# Editing a minibinder against a transposase IS200-like protein

The target was a transposase IS200-like domain-containing protein from the PVC group.

Target sequence: MKPHPDKPHRLSEIFSYYNPPVYFVTFCTADRKPILSNDSVHQKFCNFSENAIQHGVAIGQYVIMPDHIHCFIRMAPDQTLGTTIRLIKRSLSAAITDPLPHWQPGFFDHLLRHSESYSEKWNYVKNNPVCDGLVRNPDDWPYQGQITEIRY

Starting binder: MSKEEMIETARYLIRKIDELRELIKSGAPEEEVSEKYQEFLDEVFRFKWQNPLETKPFYAPLSPEDEKDEPNKYDENLKDFKRQLEELLEELEQ

This is the structural model for those sequences.
Amino acid sequence: MKPHPDKPHRLSEIFSYYNPPVYFVTFCTADRKPILSNDSVHQKFCNFSENAIQHGVAIGQYVIMPDHIHCFIRMAPDQTLGTTIRLIKRSLSAAITDPLPHWQPGFFDHLLRHSESYSEKWNYVKNNPVCDGLVRNPDDWPYQGQITEIRY
Amino acid sequence: MSKEEMIETARYLIRKIDELRELIKSGAPEEEVSEKYQEFLDEVFRFKWQNPLETKPFYAPLSPEDEKDEPNKYDENLKDFKRQLEELLEELEQ
Repeated sequence: MKPHPDKPHRLSEIFSYYNPPVYFVTFCTADRKPILSNDSVHQKFCNFSENAIQHGVAIGQYVIMPDHIHCFIRMAPDQTLGTTIRLIKRSLSAAITDPLPHWQPGFFDHLLRHSESYSEKWNYVKNNPVCDGLVRNPDDWPYQGQITEIRY
Repeated sequence: MSKEEMIETARYLIRKIDELRELIKSGAPEEEVSEKYQEFLDEVFRFKWQNPLETKPFYAPLSPEDEKDEPNKYDENLKDFKRQLEELLEELEQ
């Protein structure tokens, strides 16, 4: 069944019909400045991500490192990843008091075709704070979570 | 991973880049190129994952937020990956 263009559709219905890919995304601060790991940035990220659902964007698991963010994103077909990342950066900049520029231009993206690739990426990403010596246990890192459950 | 294993893997990845760039040059369908490019990214990600200190300077090429300006993204990204892998090999072989 095709979604009707003149009626609102729940994101779950759109995903079920179109089966769009999941993207693993990374974007970094300008000059690797350690300006992201704080409560203000985390709250902005969560608020943006929760509101993004209304616009056809599901943000799943994420980790906010001091100088970069990893997250998983699934989108309705009429949404673009580049626009989504630009809007995330703009939203988070409102919580960053450090001088401009805040961001390295661009982002890394990897289209995930299989649940195994998703699991591999998440296992690596969730351990980033441990590997960087910030915490001893991945669950102790406060700047992480999951906004929308993304199933493959 | 030992230094020798890293050198071997980096050389293997460079060969995969060369093969994929030839596939692009031959005019292969975008779907086939995309599939093989994503498989290559998985291999590069595992290599970085296994060798985080040695590959810390190594960056995946970035997509611009304005996607309309990148019609030949795969080939340019592969060139950049190759350059970085060659730099890593030089450091490992010193």

Every structure and every effect on binding described here was predicted by computer, and none was measured.

## Step 1: Gln38 to Met and Trp49 to Leu

Both edits fell in the binder's second helix. Gln38 lay against the target's His110 and Leu111, hydrogen-bonding to the histidine and to the leucine's backbone, while Trp49 rested on the target's Glu120, Asn123 and Tyr124.

The pair was predicted to weaken binding and was dropped. The variant could not be placed reliably on the target. Methionine lacks glutamine's polar amide and leucine covers less surface than tryptophan, so either could have been responsible.

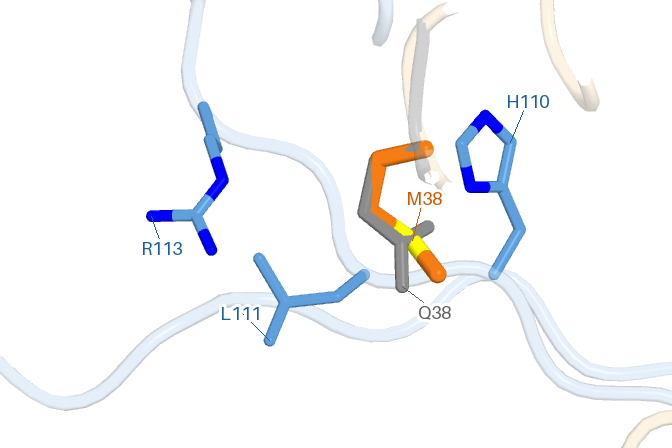
Gln38 to Met, overlaid on the parent's pose near the target's His110, Leu111 and Arg113, with the old side chain gray, the new one orange and target residues blue. Each close-up shows one of several predicted models, with close polar atoms joined by dashes; the text follows the consensus of the predictions, so the two can differ.

## Step 2: Asp42 to Asn

The binder's Asp42, a helical turn past Gln38, hydrogen-bonded to the target's His110 and Ser117 and formed a salt bridge with its Lys121.

Predicted affinity fell sharply, and the aspartate stayed. No trustworthy complex emerged. Asparagine is nearly the same size and can still hydrogen-bond, which suggested that the negative charge beside Lys121 was what mattered.

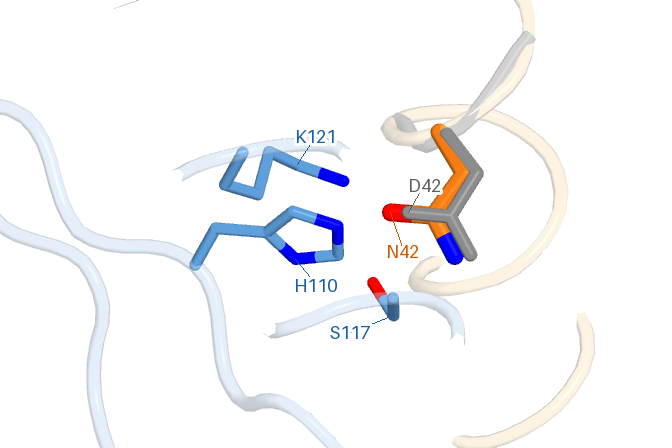
Asp42 to Asn, overlaid on the parent's pose, with the target's His110, Ser117 and Lys121.

## Step 3: Arg46 to Tyr

Another turn along, the binder's Arg46 made a salt bridge with the target's Glu120.

The tyrosine variant was predicted to bind more weakly and was set aside. Its placement was uncertain, but a neutral ring cannot pair with a carboxylate as arginine does, so losing the salt bridge was the likely cost.

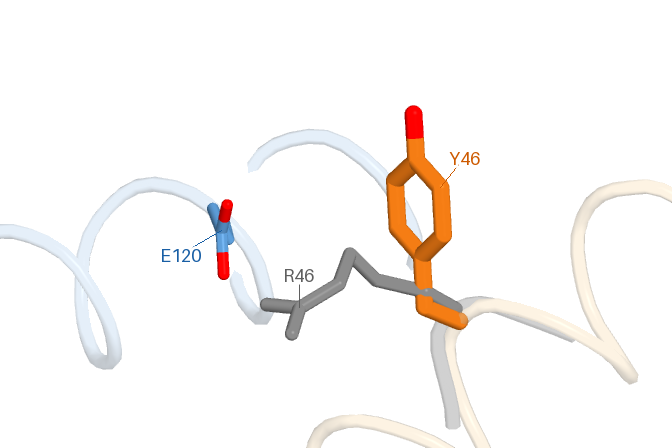
Arg46 to Tyr, overlaid on the parent's pose, with the target's Glu120.

## Step 4: Tyr59 to Arg

Tyr59 sat in the loop after the binder's second helix and had no consistent contact with the target.

Arginine was predicted to strengthen binding, and this variant became the parent sequence. The new side chain made no lasting contact either, so the contacts did not explain the gain.

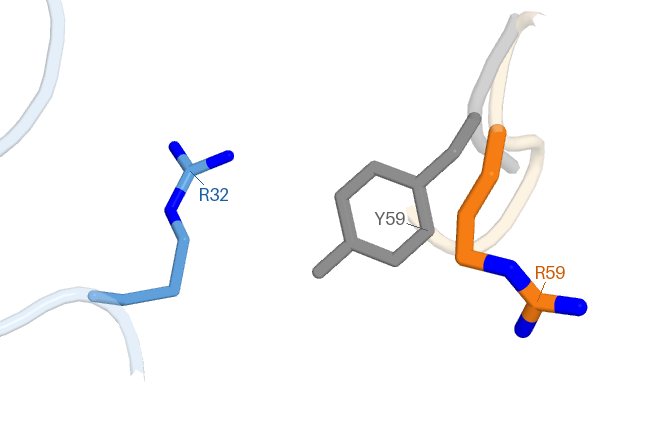
Tyr59 to Arg, shown with the target's Arg32.

## Step 5: Gln38 to Glu and Ser63 to Asn

The binder's Gln38 still engaged the target's His110 and Leu111. In the binder's loop, Ser63 lay against the target's Phe107, shared a backbone-to-backbone hydrogen bond with it, and also hydrogen-bonded to the target's Asp109.

The result was a large predicted gain, and both edits entered the parent sequence. Glu38 reproduced the glutamine's contacts, Asn63 kept only the backbone bond, and the binder's Leu62 now reached the target's Cys28. A carboxylate may have been a better hydrogen-bond acceptor for His110 and the Leu111 backbone, or the loop may have settled more snugly. Neither edit was tried alone.

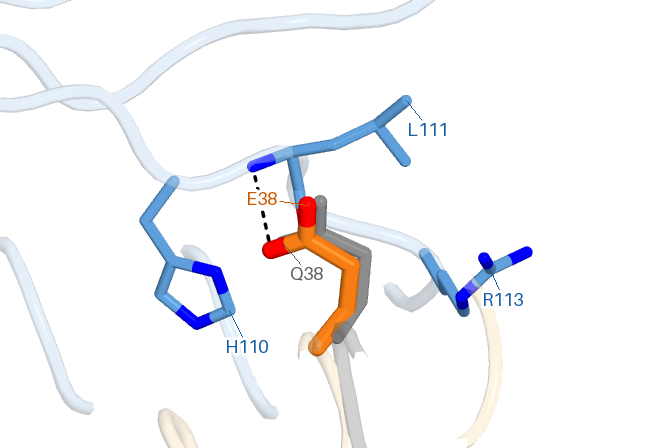
Gln38 to Glu, shown with the target's His110, Leu111 and Arg113.

## Step 6: Leu53 to Glu

Leu53, early in the binder's loop, did not regularly touch the target.

Glutamate was predicted to be severely damaging and was not kept. No dependable binding mode was found, and no lost contact accounted for it. Perhaps the leucine helped hold the loop in shape, a job poorly suited to a charged side chain.

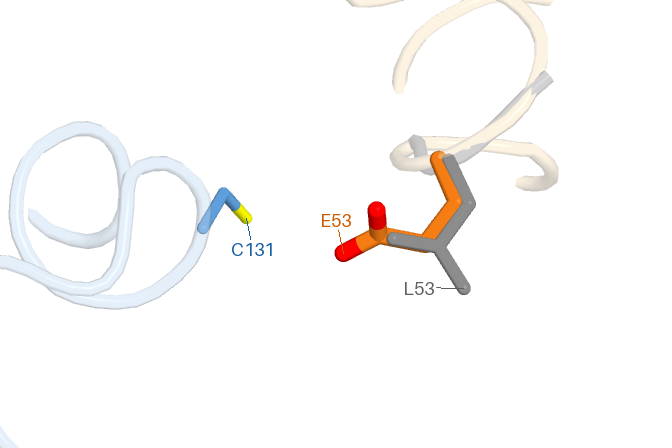
Leu53 to Glu, overlaid on the parent's pose, with the target's Cys131.

## Step 7: Phe45 to Leu

From the second helix, the binder's Phe45 nestled against the target's Phe24, on a strand, and Lys121 and Tyr124, on a helix.

This edit brought a large predicted loss, so phenylalanine remained. The variant had no well-defined position on the target. Leucine is hydrophobic too, but it probably lacked the reach and flat face needed to fill this partly aromatic site.

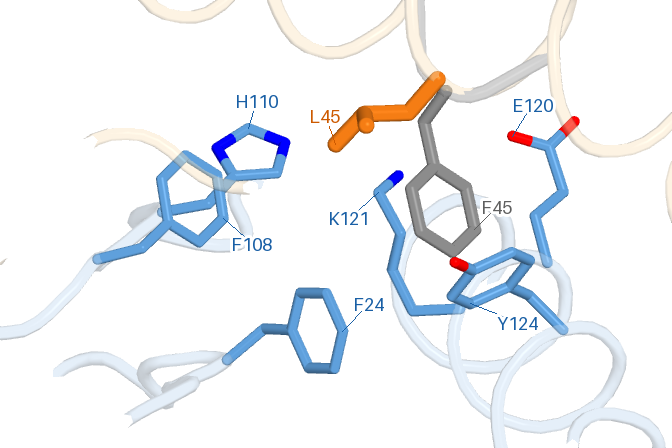
Phe45 to Leu, overlaid on the parent's pose, with target residues including Phe24, Lys121 and Tyr124.

## Step 8: Leu62 to Tyr

The binder's loop residue Leu62 fitted among the target's Cys28, Gln104, Gly106, Phe107 and Phe108.

With tyrosine, the binder was predicted to bind far more weakly, and the edit was discarded. The ring reached the target's Phe27 but lost Phe108, and the binder's Asp42 came close to the target's similarly charged Glu120. The bulkier side chain may have fitted poorly and nudged the binder out of position.

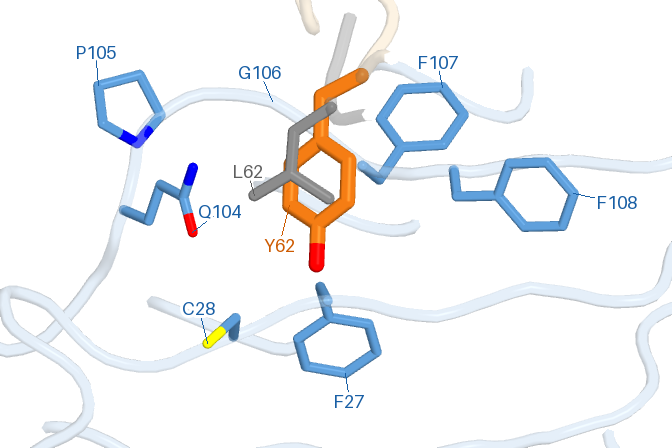
Leu62 to Tyr, with target residues including Phe27, Cys28, Phe107 and Phe108.

## Step 9: Leu41 to Gln

Leu41, in the binder's second helix, leaned on the target's Phe108 and His110.

Predicted affinity dropped steeply, and the parent sequence was unchanged. The modelled complex was too uncertain to read. A polar amide against those rings would probably shed water without finding good hydrogen-bond partners in return.

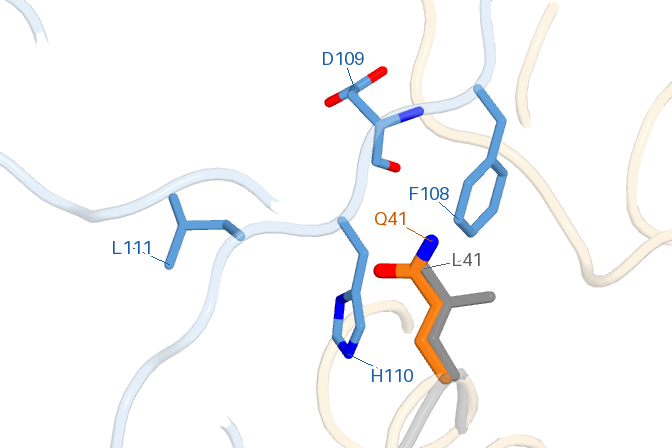
Leu41 to Gln, overlaid on the parent's pose, with the target's Phe108, Asp109, His110 and Leu111.

## Step 10: Glu38 to Val

The binder's Glu38 lay along the target's His110 and Leu111 and hydrogen-bonded to both.

Valine was predicted to weaken binding greatly and was rejected. It gave no reliable pose. Its short, nonpolar side chain cannot hydrogen-bond, and it is a poor helix former. Together with the glutamine, glutamate and methionine variants, this suggested a preference for a long side chain with a polar tip.

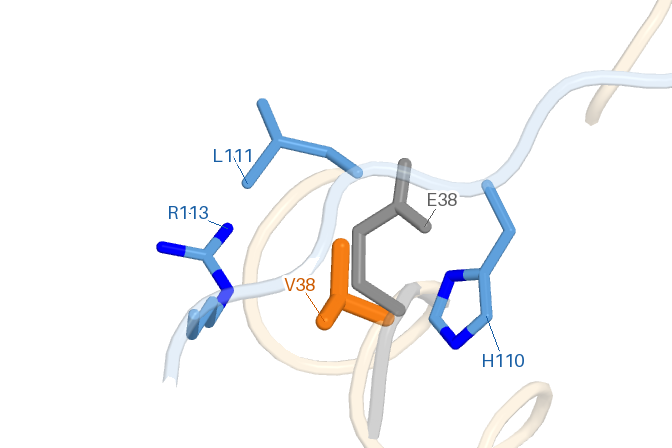
Glu38 to Val, overlaid on the parent's pose, with the target's His110, Leu111 and Arg113.

## Step 11: Leu62 to Ile

The binder's Leu62 still spanned the target's Cys28, Gln104 and the stretch from Gly106 to Phe108.

Isoleucine produced a predicted loss, milder than tyrosine's, and leucine was retained. Ile62 lost Cys28 and Phe108. Elsewhere, the binder's Glu31 gained a salt bridge to the target's Arg113, while its Glu38 touched Arg113 and added a backbone hydrogen bond to His110, evidently without compensating. Both replacements for Leu62 gave up Phe108, hinting that leucine's particular shape suited this pocket.

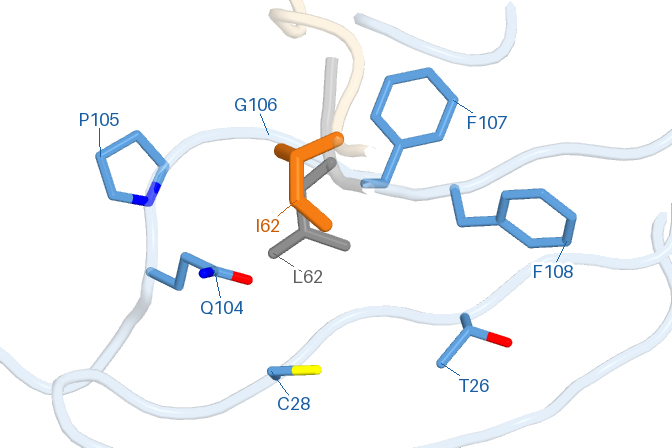
Leu62 to Ile, with target residues including Cys28, Gly106, Phe107 and Phe108.

## Step 12: Glu35 to Lys and Arg59 to Tyr

The binder's Glu35, in the second helix, touched the target's Arg113. In the current parent's model, the binder's Arg59 lay against the target's Arg32 despite their matching charges.

Together, the edits were predicted to be very damaging, and neither was kept. Lys35 only grazed Arg113, as did Tyr59 with Arg32. Lysine may have been repelled by Arg113, and tyrosine undid the predicted gain of step 4, so both could have contributed.

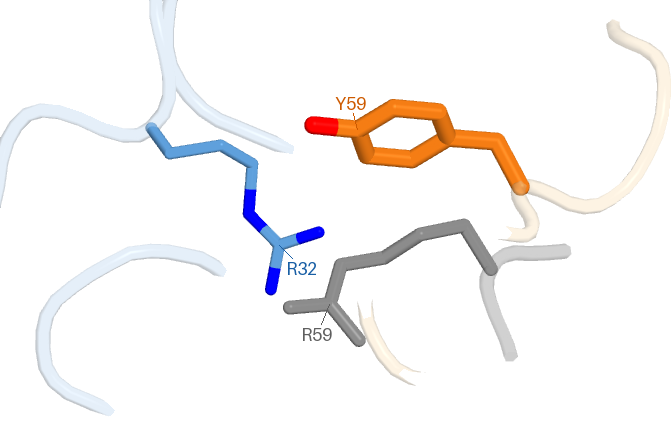
Arg59 to Tyr, shown with the target's Arg32.

## Step 13: Ala60 to Glu and Pro71 to Leu

The binder's loop residue Ala60 touched the target's Phe108. Pro71, in the binder's third helix, had no regular target contact.

Predicted affinity rose markedly, and the double variant became the parent sequence. Glu60 kept Phe108 and extended to the target's Thr26, while Leu71 stayed out of the interface. The binder's Phe45 also gained the target's His110, and its Lys48 hydrogen-bonded to the target's Tyr124. The longer side chain at 60 may have filled spare room, or replacing proline may have steadied the helix; their shares could not be separated.

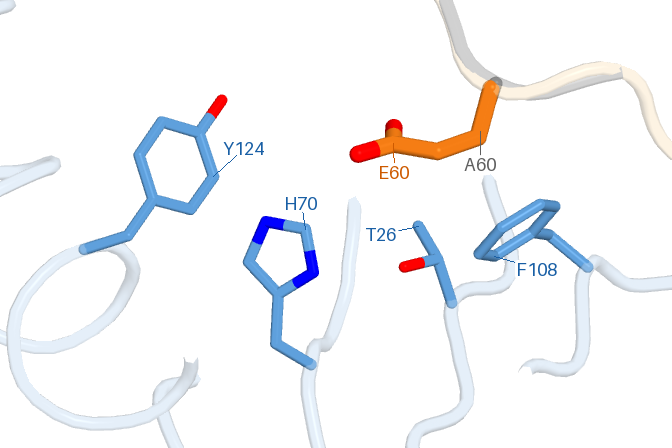
Ala60 to Glu, shown with the target's Thr26, His70, Phe108 and Tyr124.

## Step 14: Arg59 to Leu and Pro64 to Thr

In the binder's loop, Arg59 rested on the target's Arg32, and Pro64 just brushed the target's Gly106 and Phe107.

This variant was predicted to bind much more weakly and was not carried forward. Leu59 lost Arg32, and Thr64 remained a marginal contact. The binder's Asn63 settled against Phe107, but the contacts with Thr26, His110 and Tyr124 gained in step 13 disappeared. Losing either the arginine or proline's rigidity might have shifted the loop and the neighboring helix.

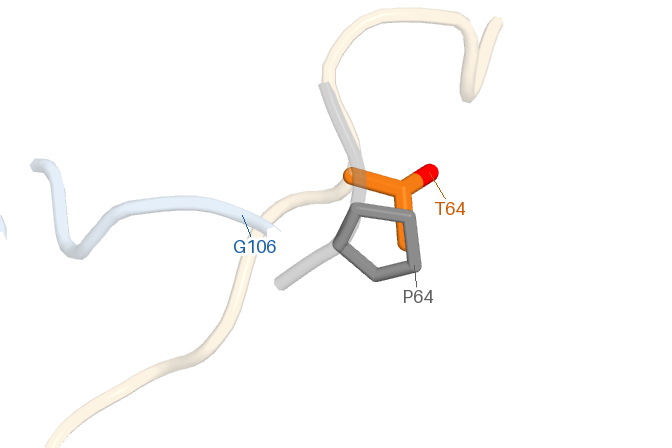
Pro64 to Thr, shown with the target's Gly106.

## Step 15: Asn63 to Met

The binder's Asn63 held the target's Phe107 through a hydrogen bond between their backbones.

Methionine was predicted to be tolerated, with no clear change in affinity, and the parent sequence stood. The backbone bond persisted, and the binder's Phe81 came against the target's Phe108. Serine, asparagine and methionine all preserved that bond, so this position seemed to work mainly through its backbone.

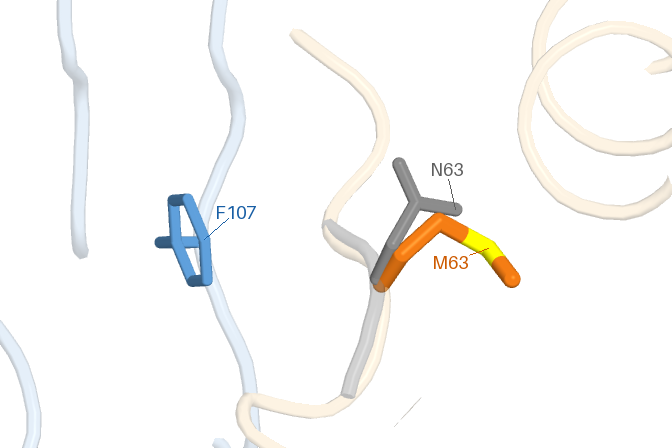
Asn63 to Met, shown with the target's Phe107.

## The resulting design

The best design was the one from step 13, carrying Gln38 to Glu, Tyr59 to Arg, Ala60 to Glu, Ser63 to Asn and Pro71 to Leu. It had a confidently modelled interface and was predicted to bind far more tightly than the starting binder.

Final binder: MSKEEMIETARYLIRKIDELRELIKSGAPEEEVSEKYEEFLDEVFRFKWQNPLETKPFREPLNPEDEKDELNKYDENLKDFKRQLEELLEELEQ

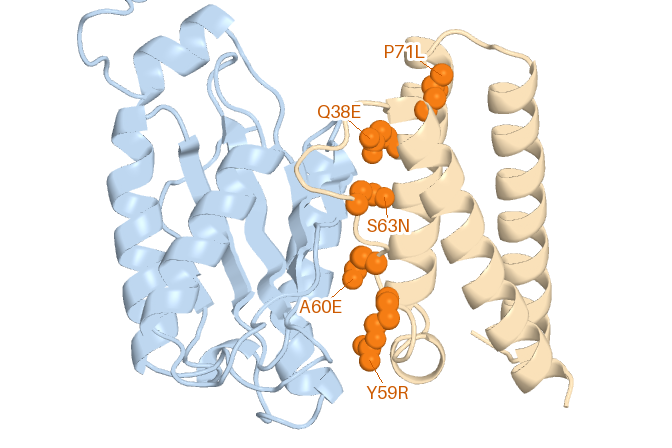
The whole final complex, with the target pale blue, the binder pale orange and side chains that differ from the start as orange spheres.

## What this target wants from a binder

Along the binder's second helix, the predictions favored a hydrophobic center with charged flanks. Leu41 and aromatic Phe45 covered the target's Phe108 and His110, with Phe45 also reaching Phe24, Lys121 and Tyr124. Around them, they favored a long polar side chain such as Glu38 for His110 and Leu111, negative Asp42 for Lys121, and positive Arg46 for Glu120.

In the binder's loop, they favored leucine at 62, between the target's Cys28 and Phe108, and arginine over tyrosine at 59, for unclear reasons. Position 63 accepted different side chains while its backbone bonded to Phe107. Glu60 and Leu71 were supported only as a pair. The binder's Glu65 and Lys73 formed salt bridges with the target's Lys89 and Asp109 but were never varied.

The predictions argued against neutralizing 42 or 46, shrinking 45, making 41 polar, putting valine at 38, or using a bulkier or beta-branched residue at 62. They also disfavored glutamate in place of Leu53, a reminder that a residue without steady target contacts can still matter.